A phenylalanine on one of the target's helices, with an isoleucine, a threonine and a methionine close by, marked out a largely nonpolar patch in a site otherwise rich in arginine and glutamate. The target was shikimate kinase from Gemmatimonadota, and its partner was a three-helix minibinder of 64 residues. All structures and binding effects described here were computed, and none was measured.

Target sequence: MVKRHIVLIGLPGSGKTTVGRLVAERLGTGFVDVDAIIERREGRPITMIFAEKGEAAFREMERKEMETALAGEPAVIGPGGGWAAQPGAIDEAKGRALVVYLRTRPETAAQRAAPEEGTRPLLMGEDPVGRMRQLQKERESFYRTAHAEVDADQKSTPQVVSEVIRLAQSSAGW

Starting binder: FSMSELDRTFLLLEAQFLKKLGGTSYDKDFRRLKRRFQRAKREGDTEEAEETAYDVWFLIYYSQ

Structure prediction before any mutation:
Amino acid sequence: MVKRHIVLIGLPGSGKTTVGRLVAERLGTGFVDVDAIIERREGRPITMIFAEKGEAAFREMERKEMETALAGEPAVIGPGGGWAAQPGAIDEAKGRALVVYLRTRPETAAQRAAPEEGTRPLLMGEDPVGRMRQLQKERESFYRTAHAEVDADQKSTPQVVSEVIRLAQSSAGW
Amino acid sequence: FSMSELDRTFLLLEAQFLKKLGGTSYDKDFRRLKRRFQRAKREGDTEEAEETAYDVWFLIYYSQ
């Protein structure tokens, strides 16, 4: 009956943040938004961190925040999309958390990720699905090392949340 | 954030874009984003400049 963390991974647009917050609320625990914590501590958005310090420095900050979260009270944890693609990251987390992959087809993820406001020509441009498909191709082998997969493509948000809660109760001591 | 911080951020992201994606079909998307950024800079619109820098970052890394 020992509670374990729930770690949600998946493509941009898979619903990790929305699902994570709702699951945490329903389980009566906190949601740890790793990228938001890093931005608050640095006093800078991710874009400036990447520009100024580079990707490798950001990934080290990410690794440290994941370690802090995994050492704390059981919670729902949402690392940024790139964390799961770092070698060994998922495997180290699996000792202390149930890792759940929110599986989404690139077409759906691209549509859901699209709009931060009518100034997103990248996702409205010539091949938004193609870019997301390439990202999935690069990351899928890492994501599939998760403990469980939930189809977030054809299920509504409440349905996805309910399935994650069922996994948390059956497999993570909730 | 100040426009001077955003301008520096954009120049650094441009260098990263050119290294990772330069010479690909995404050059058109980047040129459009650069024009948006330069307009925001001329107009002193720091919110639009910040959103444009975010879009360049997303183009490069696809992180959420």
């Amino acid at each position: 009956m020992v509670k374990r963390h729930i770690v949600l991974i998946g493509l941009p647009g898979s619903g990790k943040t929305t699902v994570g917050r709702l699951v945490a609320e329903r389980l009566g625990t906190g949601f740890v938004d790793v990228d938001a914590i890093i931005e608050r501590r640095e006093g800078r958005p991710i874009t400036m961190i990447f520009a100024e310090k580079g990707e490798a420095a950001f990934r080290e900050m990410e690794r440290k925040e994941m370690e802090t979260a995994l050492a704390g009270e059981p919670a729902v944890i949402g690392p940024g999309g790139g964390w799961a693609a770092q070698p060994g990251a998922i495997d180290e987390a699996k000792g202390r958390a149930l890792v759940v992959y929110l599986r989404t087809r690139p077409e759906t993820a691209a549509q859901r990720a699209a709009p931060e406001e009518g100034t997103r020509p990248l996702l409205m441009g010539e091949d938004p699905v193609g870019r997301m498909r390439q990202l999935q191709k690069e990351r899928e082998s890492f994501y599939r090392t998760a403990h469980a997969e939930v189809d977030a493509d054809q299920k509504s948000t409440p349905q996805v949340v309910s399935e994650v809660i069922r996994l948390a109760q059956s497999s993570a001591g909730w | 954030f100040s426009m001077s911080e955003l301008d520096r951020t954009f120049l650094l992201l441009e260098a990263q874009f050119l290294k990772k994606l330069g010479g690909t079909s995404y050059d058109k998307d980047f040129r459009r984003l650069k024009r948006r950024f330069q307009r925001a800079k001329r107009e002193g619109d720091t919110e639009e400049a910040e959103e444009t820098a975010y879009d360049v970052w997303f183009l490069i890394y696809y992180s959420q």

The first mutant, D55N, was predicted to be harmless, ranking about level with the starting design. Asp55, on the binder's third helix, had formed a salt bridge with the target's Arg120, whereas the neutral asparagine only grazed that residue and its neighbours Pro121 and Leu122. The charge pair therefore seemed dispensable at this stage, but with no gain to show, the replacement was not kept.

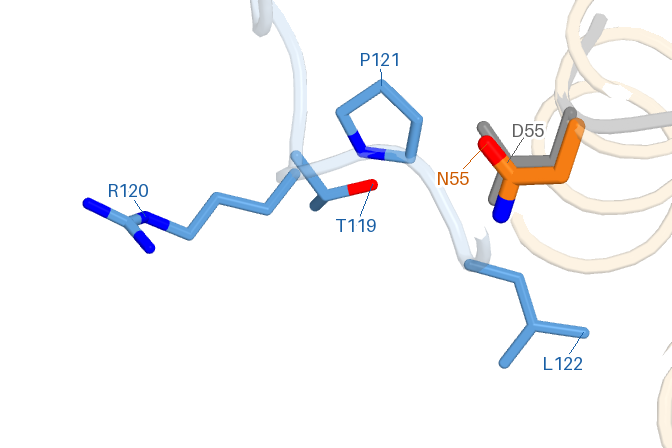
D55N beside target residues Thr119, Arg120, Pro121 and Leu122, with the old side chain in gray, the new one in orange and the target's residues in blue. Throughout, dashed lines are the polar contacts of just the one model drawn; the text counts only contacts that most of the models share.

L13A, in the first helix, was strongly disfavored by the calculation. Leu13 had rested against the target's Ala51, and with alanine the complex could not be modelled reliably. A methyl group may have been too short to maintain that nonpolar contact.

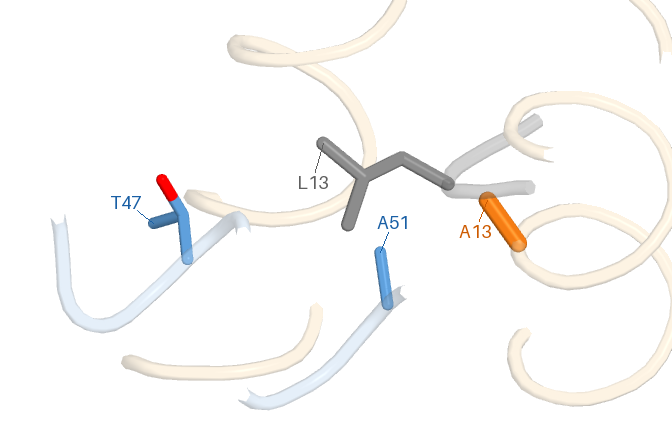
L13A with the target's Thr47 and Ala51.

In silico, W57L underperformed the starting design by a wide margin. From the third helix, Trp57 had covered the target's Ile46, Thr47 and Phe50. The mutant gave no dependable binding geometry, so it could only be inferred that a short, branched side chain fitted this patch poorly.

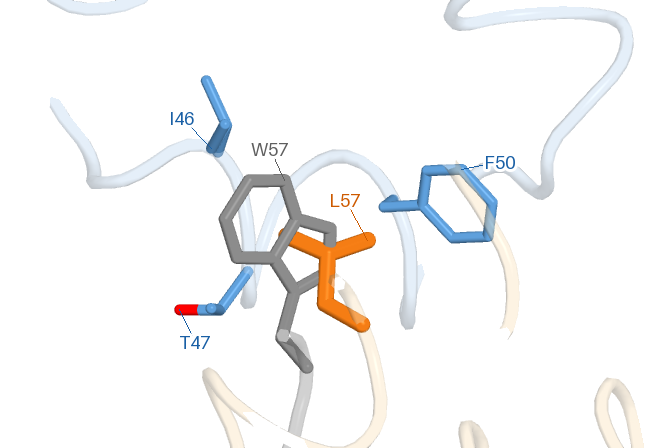
W57L with the target's Ile46, Thr47 and Phe50.

W57M, at the same position, greatly outperformed the starting design in silico and became the best design so far. Methionine touched the same target residues as tryptophan, but the binder settled differently. Its Thr9 reached the target's Thr47, and its Leu13 and Gln16 closed on the target's Phe50, while its Phe1, Leu6 and Tyr54 drew away from Arg44, Met48 and Thr47, respectively. A slender, flexible chain probably supplied the reach that leucine lacked without the bulk of an indole.

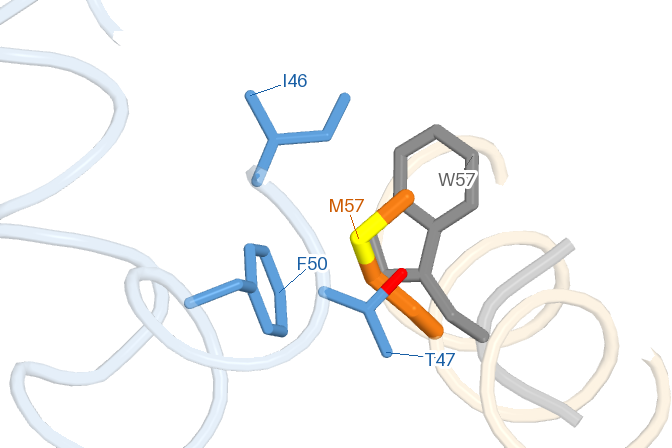
W57M with the target's Ile46, Thr47 and Phe50.

The calculation was indifferent to Y54V, made on this new background, and tyrosine stayed. In the shifted complex the third-helix Tyr54 only brushed the target's Thr47. Valine sat more firmly against it, but the binder's Phe58 lost touch with the target's Pro12, and the two changes may have cancelled.

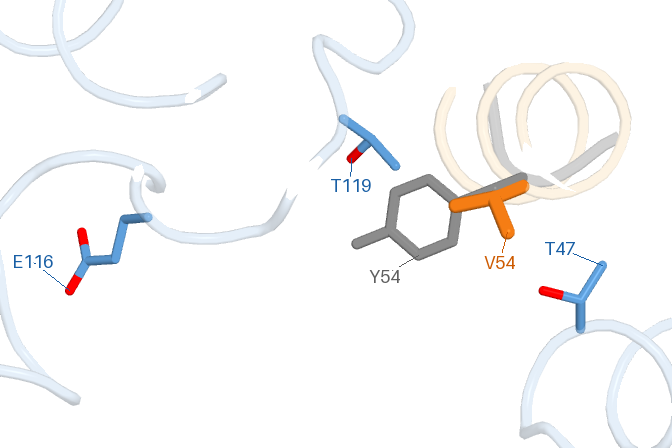
Y54V with the target's Thr47, Glu116 and Thr119.

L13F was predicted to be very harmful. The binder's Leu13 now lay against both Phe50 and Ala51 of the target, and no trustworthy complex emerged with phenylalanine in its place. Since both side chains are nonpolar, the size or rigidity of the ring was the likelier fault.

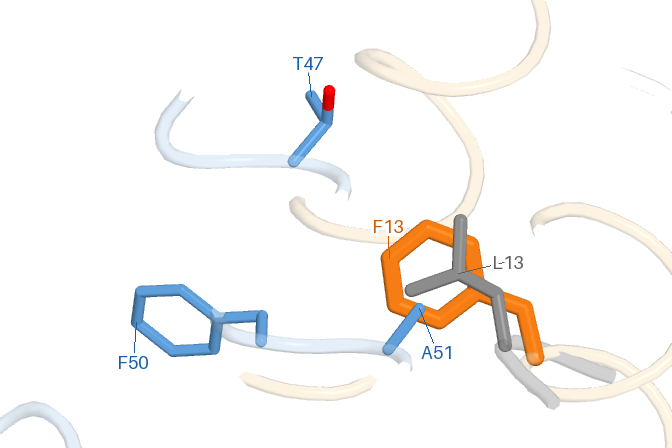
L13F with the target's Thr47, Phe50 and Ala51.

E51I, on the third helix, performed about as well in silico as the best design so far and was not adopted. Glu51 had both leaned on the target's Arg120 and paired with its charge. Isoleucine preserved only the packing, which suggested that this salt bridge, too, was individually expendable.

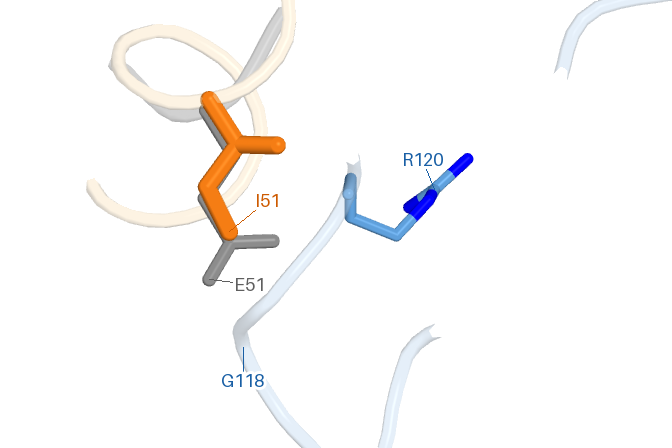
E51I with the target's Gly118 and Arg120.

The double mutant K20H and D55M was heavily disfavored by the calculation. Lys20, on the first helix, had formed a salt bridge with the target's Glu55, despite the nearby positive charge of Arg59, while histidine held no lasting contact. The binder's Met55 exchanged a salt bridge for packing against the target's Arg120 and Pro121. The earlier tolerance of D55N cast suspicion on the lost lysine, although neither replacement was tested alone.

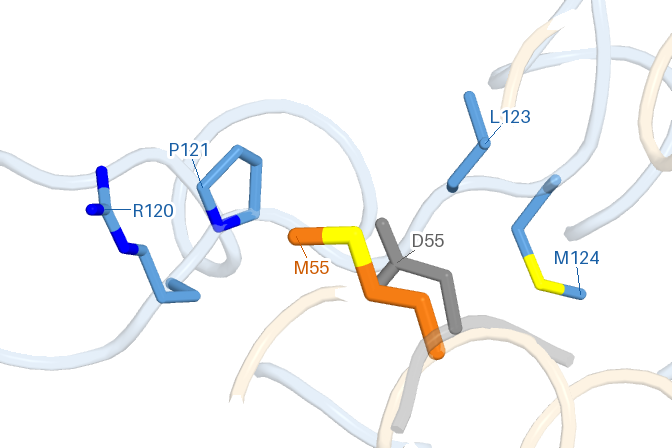
D55M with the target's Arg120, Pro121, Leu123 and Met124.

L13W underperformed severely in silico. Where leucine had fitted against the target's Phe50 and Ala51, tryptophan left the binder without a credible placement. With one smaller and two larger side chains all faring badly, the position appeared to need something close to leucine in size and shape.

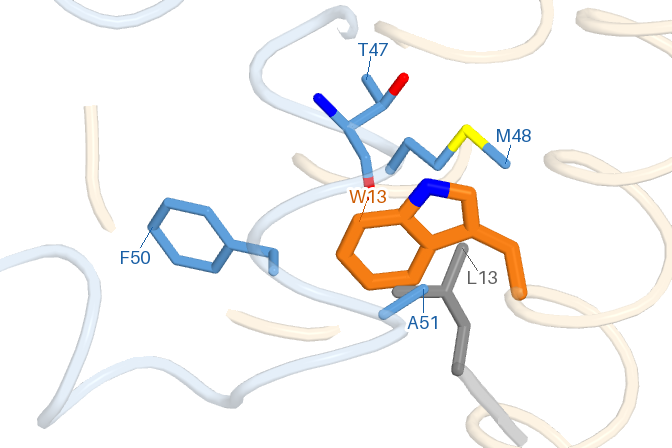
L13W with the target's Thr47, Met48, Phe50 and Ala51.

M57K was predicted to be highly harmful. Lysine still reached the target's Phe50 but gave up methionine's contacts with Ile46 and Thr47. Both side chains are long and unbranched, so the probable cost lay in bringing a charged amino group onto a mostly nonpolar surface.

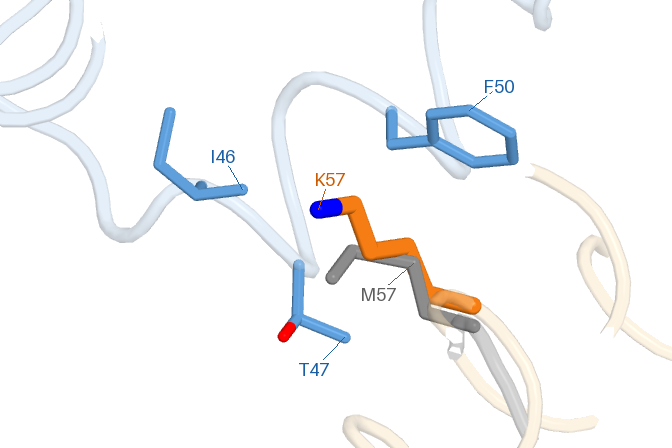
M57K with the target's Ile46, Thr47 and Phe50.

Together, K20N and Y61N were strongly disfavored by the calculation. The binder's Asn20 scarcely reached the target's Glu55, and the salt bridge was gone. Tyr61, late in the third helix, had nestled among the target's Phe50, Phe58 and Arg59, hydrogen bonding to Glu62 and the backbone of Gly81 and Gly82. The smaller Asn61 engaged only Phe50 and Arg59. Either loss could have accounted for the result, and new contacts elsewhere did not compensate.

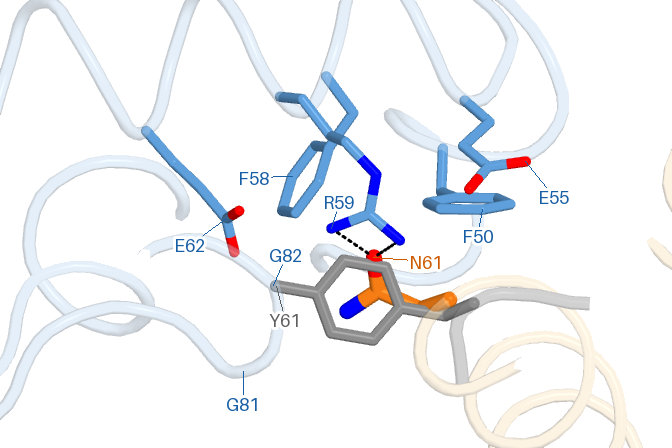
Y61N with the target's Phe50, Phe58, Arg59, Glu62, Gly81 and Gly82.

R32F, on the second helix, was predicted to be helpful, and it joined W57M in the best design so far. Arg32 had lain against the target's Glu126 without forming a salt bridge. Phenylalanine covered both Glu126 and Gly125, plausibly because a flat ring suits the exposed backbone around a glycine. The binder's Arg35 also paired with Glu126, and its Tyr54 met the target's Pro115.

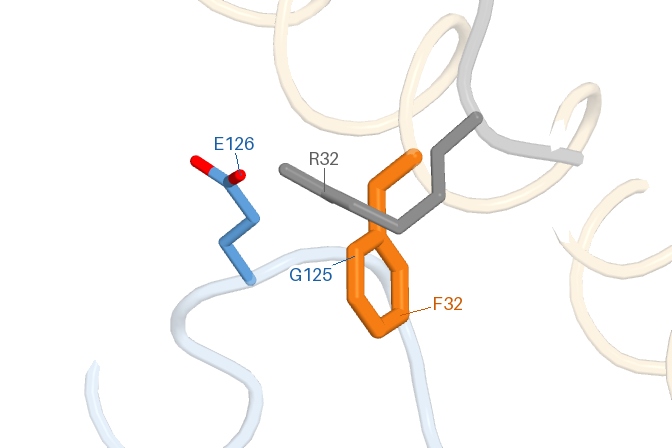
R32F with the target's Gly125 and Glu126.

At the binder's C-terminus, S63D with Q64N greatly underperformed in silico. Ser63 had made no persistent contact, whereas aspartate placed a negative charge near the target's Glu138. Gln64 had rested on that glutamate, which the shorter asparagine only skimmed. Charge repulsion was a reasonable explanation, but its share could not be separated from that of the lost packing.

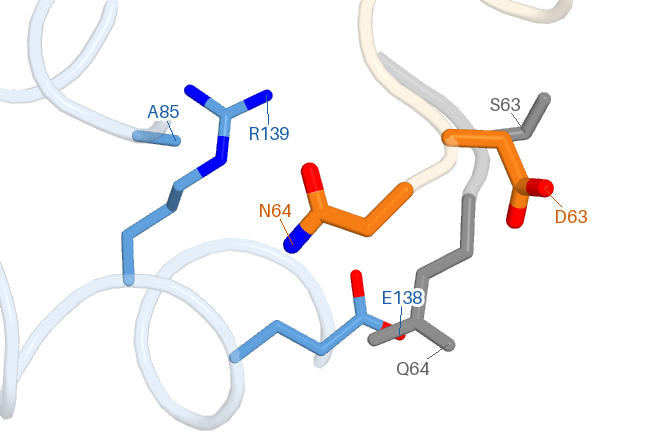
S63D and Q64N with the target's Ala85, Glu138 and Arg139.

The third-helix pair D55Y and F58L was predicted to be very harmful. By now the binder's Asp55 hydrogen bonded to the backbone of the target's Leu123 as well as pairing with Arg120. Tyrosine did neither, lying instead along Leu122, Leu123 and Met124. The binder's Phe58 had spanned the target's Pro12, Leu122 and Met124, but leucine retained only a faint contact with Met124. The polar losses, the nonpolar losses or both may have been responsible.

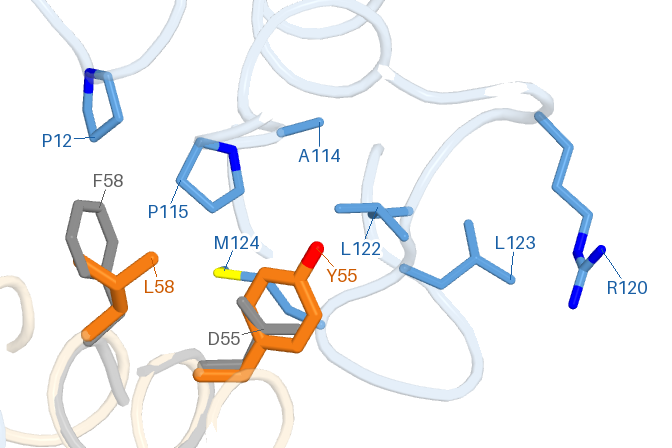
D55Y and F58L with the target's Pro12, Arg120, Leu122, Leu123 and Met124.

S25E, on the second helix, was neither favored nor disfavored by the calculation, so serine remained. Its hydrogen bonds with the target's Arg131 gave way to a salt bridge with the same residue, apparently an even exchange of polar contacts.

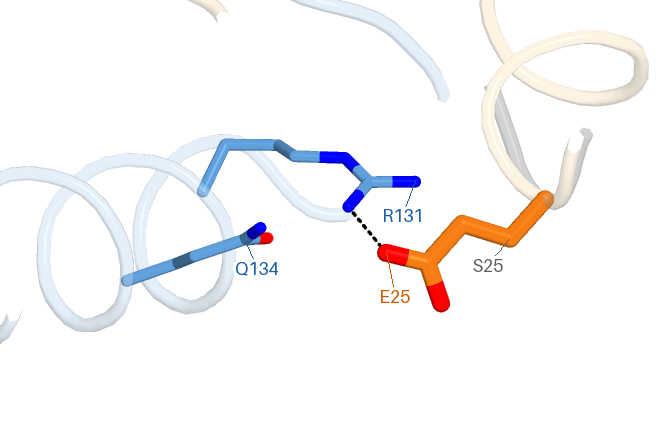
S25E with the target's Arg131 and Gln134.

The charge reversal K20E underperformed sharply in silico. It turned the salt bridge with the target's Glu55 into a close approach of two carboxylates, and removing the lysine from the vicinity of the target's Arg59 did not make up for it. This single replacement supported the inference that the two double mutants lacking Lys20 had suffered at least partly from its absence.

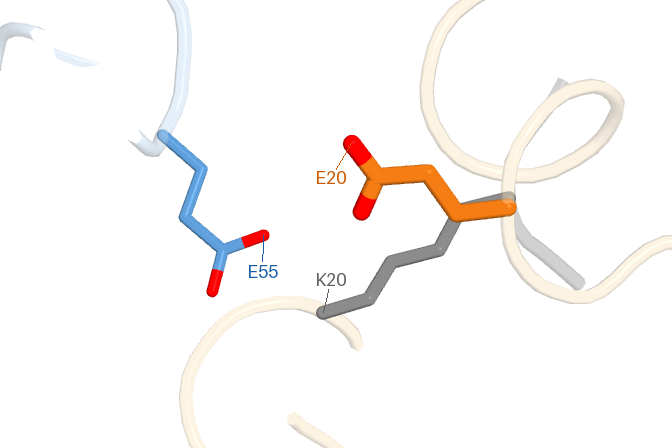
K20E with the target's Glu55.

Y61R was predicted to be harmless, though it brought no advantage and was not carried forward. Like tyrosine, arginine lay against the target's Phe50 and Phe58. It lost the hydrogen bonds to Gly81 and Gly82 and approached the like charge of Arg59, but formed salt bridges with the target's Asp35 and Glu62. The pocket seemed able to accept either of these large side chains with polar tips.

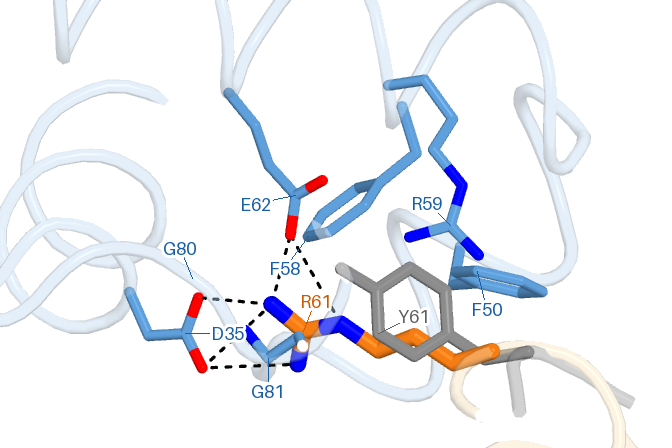
Y61R with the target's Asp35, Phe50, Phe58, Arg59, Glu62 and Gly81.

E50F combined with Q64P was favored by the calculation, and both entered the best design so far. On the third helix, Glu50 had hardly reached the target's Pro45, whereas phenylalanine settled against it, as aromatic rings often do with proline. The binder's Pro64 kept glutamine's contact with the target's Glu138. Elsewhere, the binder's Phe32 reached the target's Leu123, and its Glu48 paired with Arg120. The new ring contact was the more visible change, but neither replacement could be credited alone.

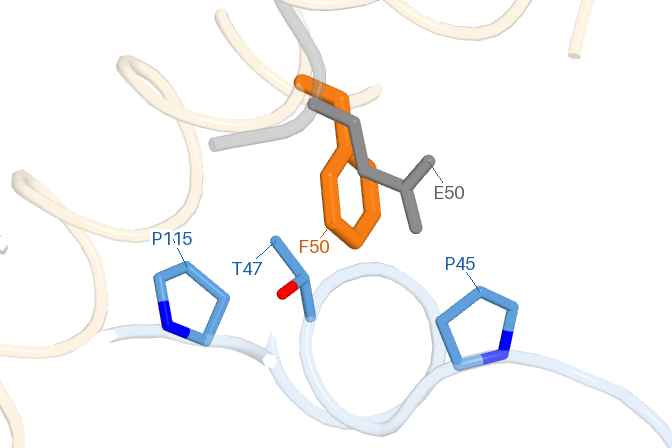
E50F with the target's Pro45, Thr47 and Pro115.

F1V, at the binder's N-terminus, made no appreciable difference in silico and was left out. Phenylalanine had touched the target's Pro45 and Met48, and valine kept only Met48, while the binder's Tyr26 gained a hydrogen bond to the target's Gln134. A ring seemed unnecessary at this end of the chain.

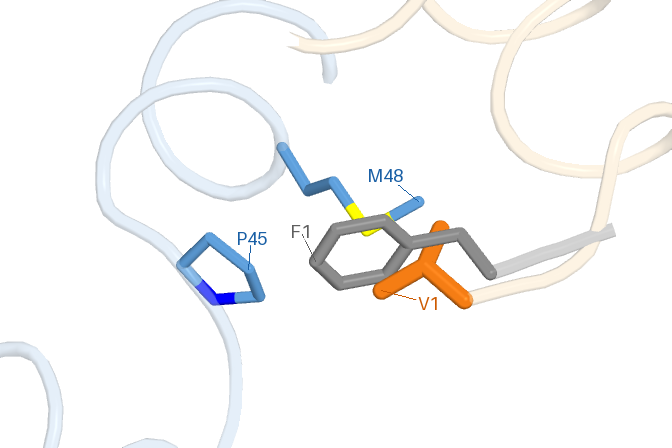
F1V with the target's Pro45 and Met48.

The best design overall carried R32F, E50F, W57M and Q64P. It far outperformed the starting design in silico, and its interface was predicted with confidence.

Final binder: FSMSELDRTFLLLEAQFLKKLGGTSYDKDFRFLKRRFQRAKREGDTEEAFETAYDVMFLIYYSP

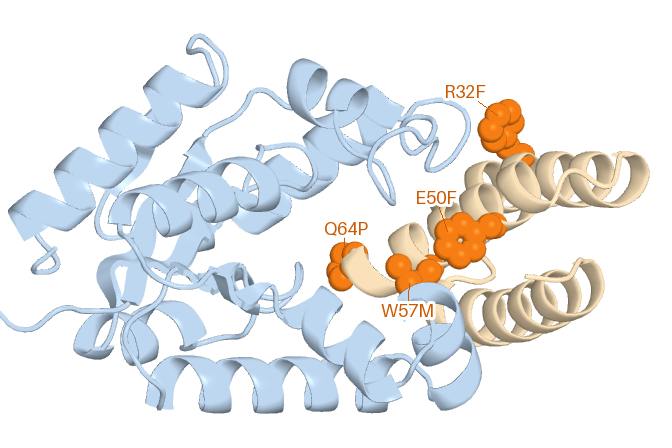
The whole final complex, with the target in pale blue, the binder in pale orange and the side chains that differ from the start as orange spheres.

Above all, the predictions favored a close nonpolar fit around the target's Ile46, Thr47, Phe50 and Ala51. Binder position 57 did best with flexible, uncharged methionine, well ahead of tryptophan, leucine and lysine, and position 13 called for leucine over alanine or an aromatic ring. Lysine was preferred at position 20, opposite the target's Glu55. Phenylalanine was favored at position 32, against the target's Gly125 and Glu126, and also at position 50, against Pro45, when accompanied by proline at 64. Position 61 accepted tyrosine or arginine, each able to pack deeply and make polar contacts.

The predictions argued against a positive charge at binder position 57 and a negative one at 20. On the less certain evidence of double mutants, they also discouraged an acid near the target's Glu138, a short side chain at 61, and the joint loss of the binder's Asp55 and Phe58. Single salt bridges to the target's Arg120 or Arg131 could be removed or added with little computed effect, and binder positions 1 and 54 tolerated valine.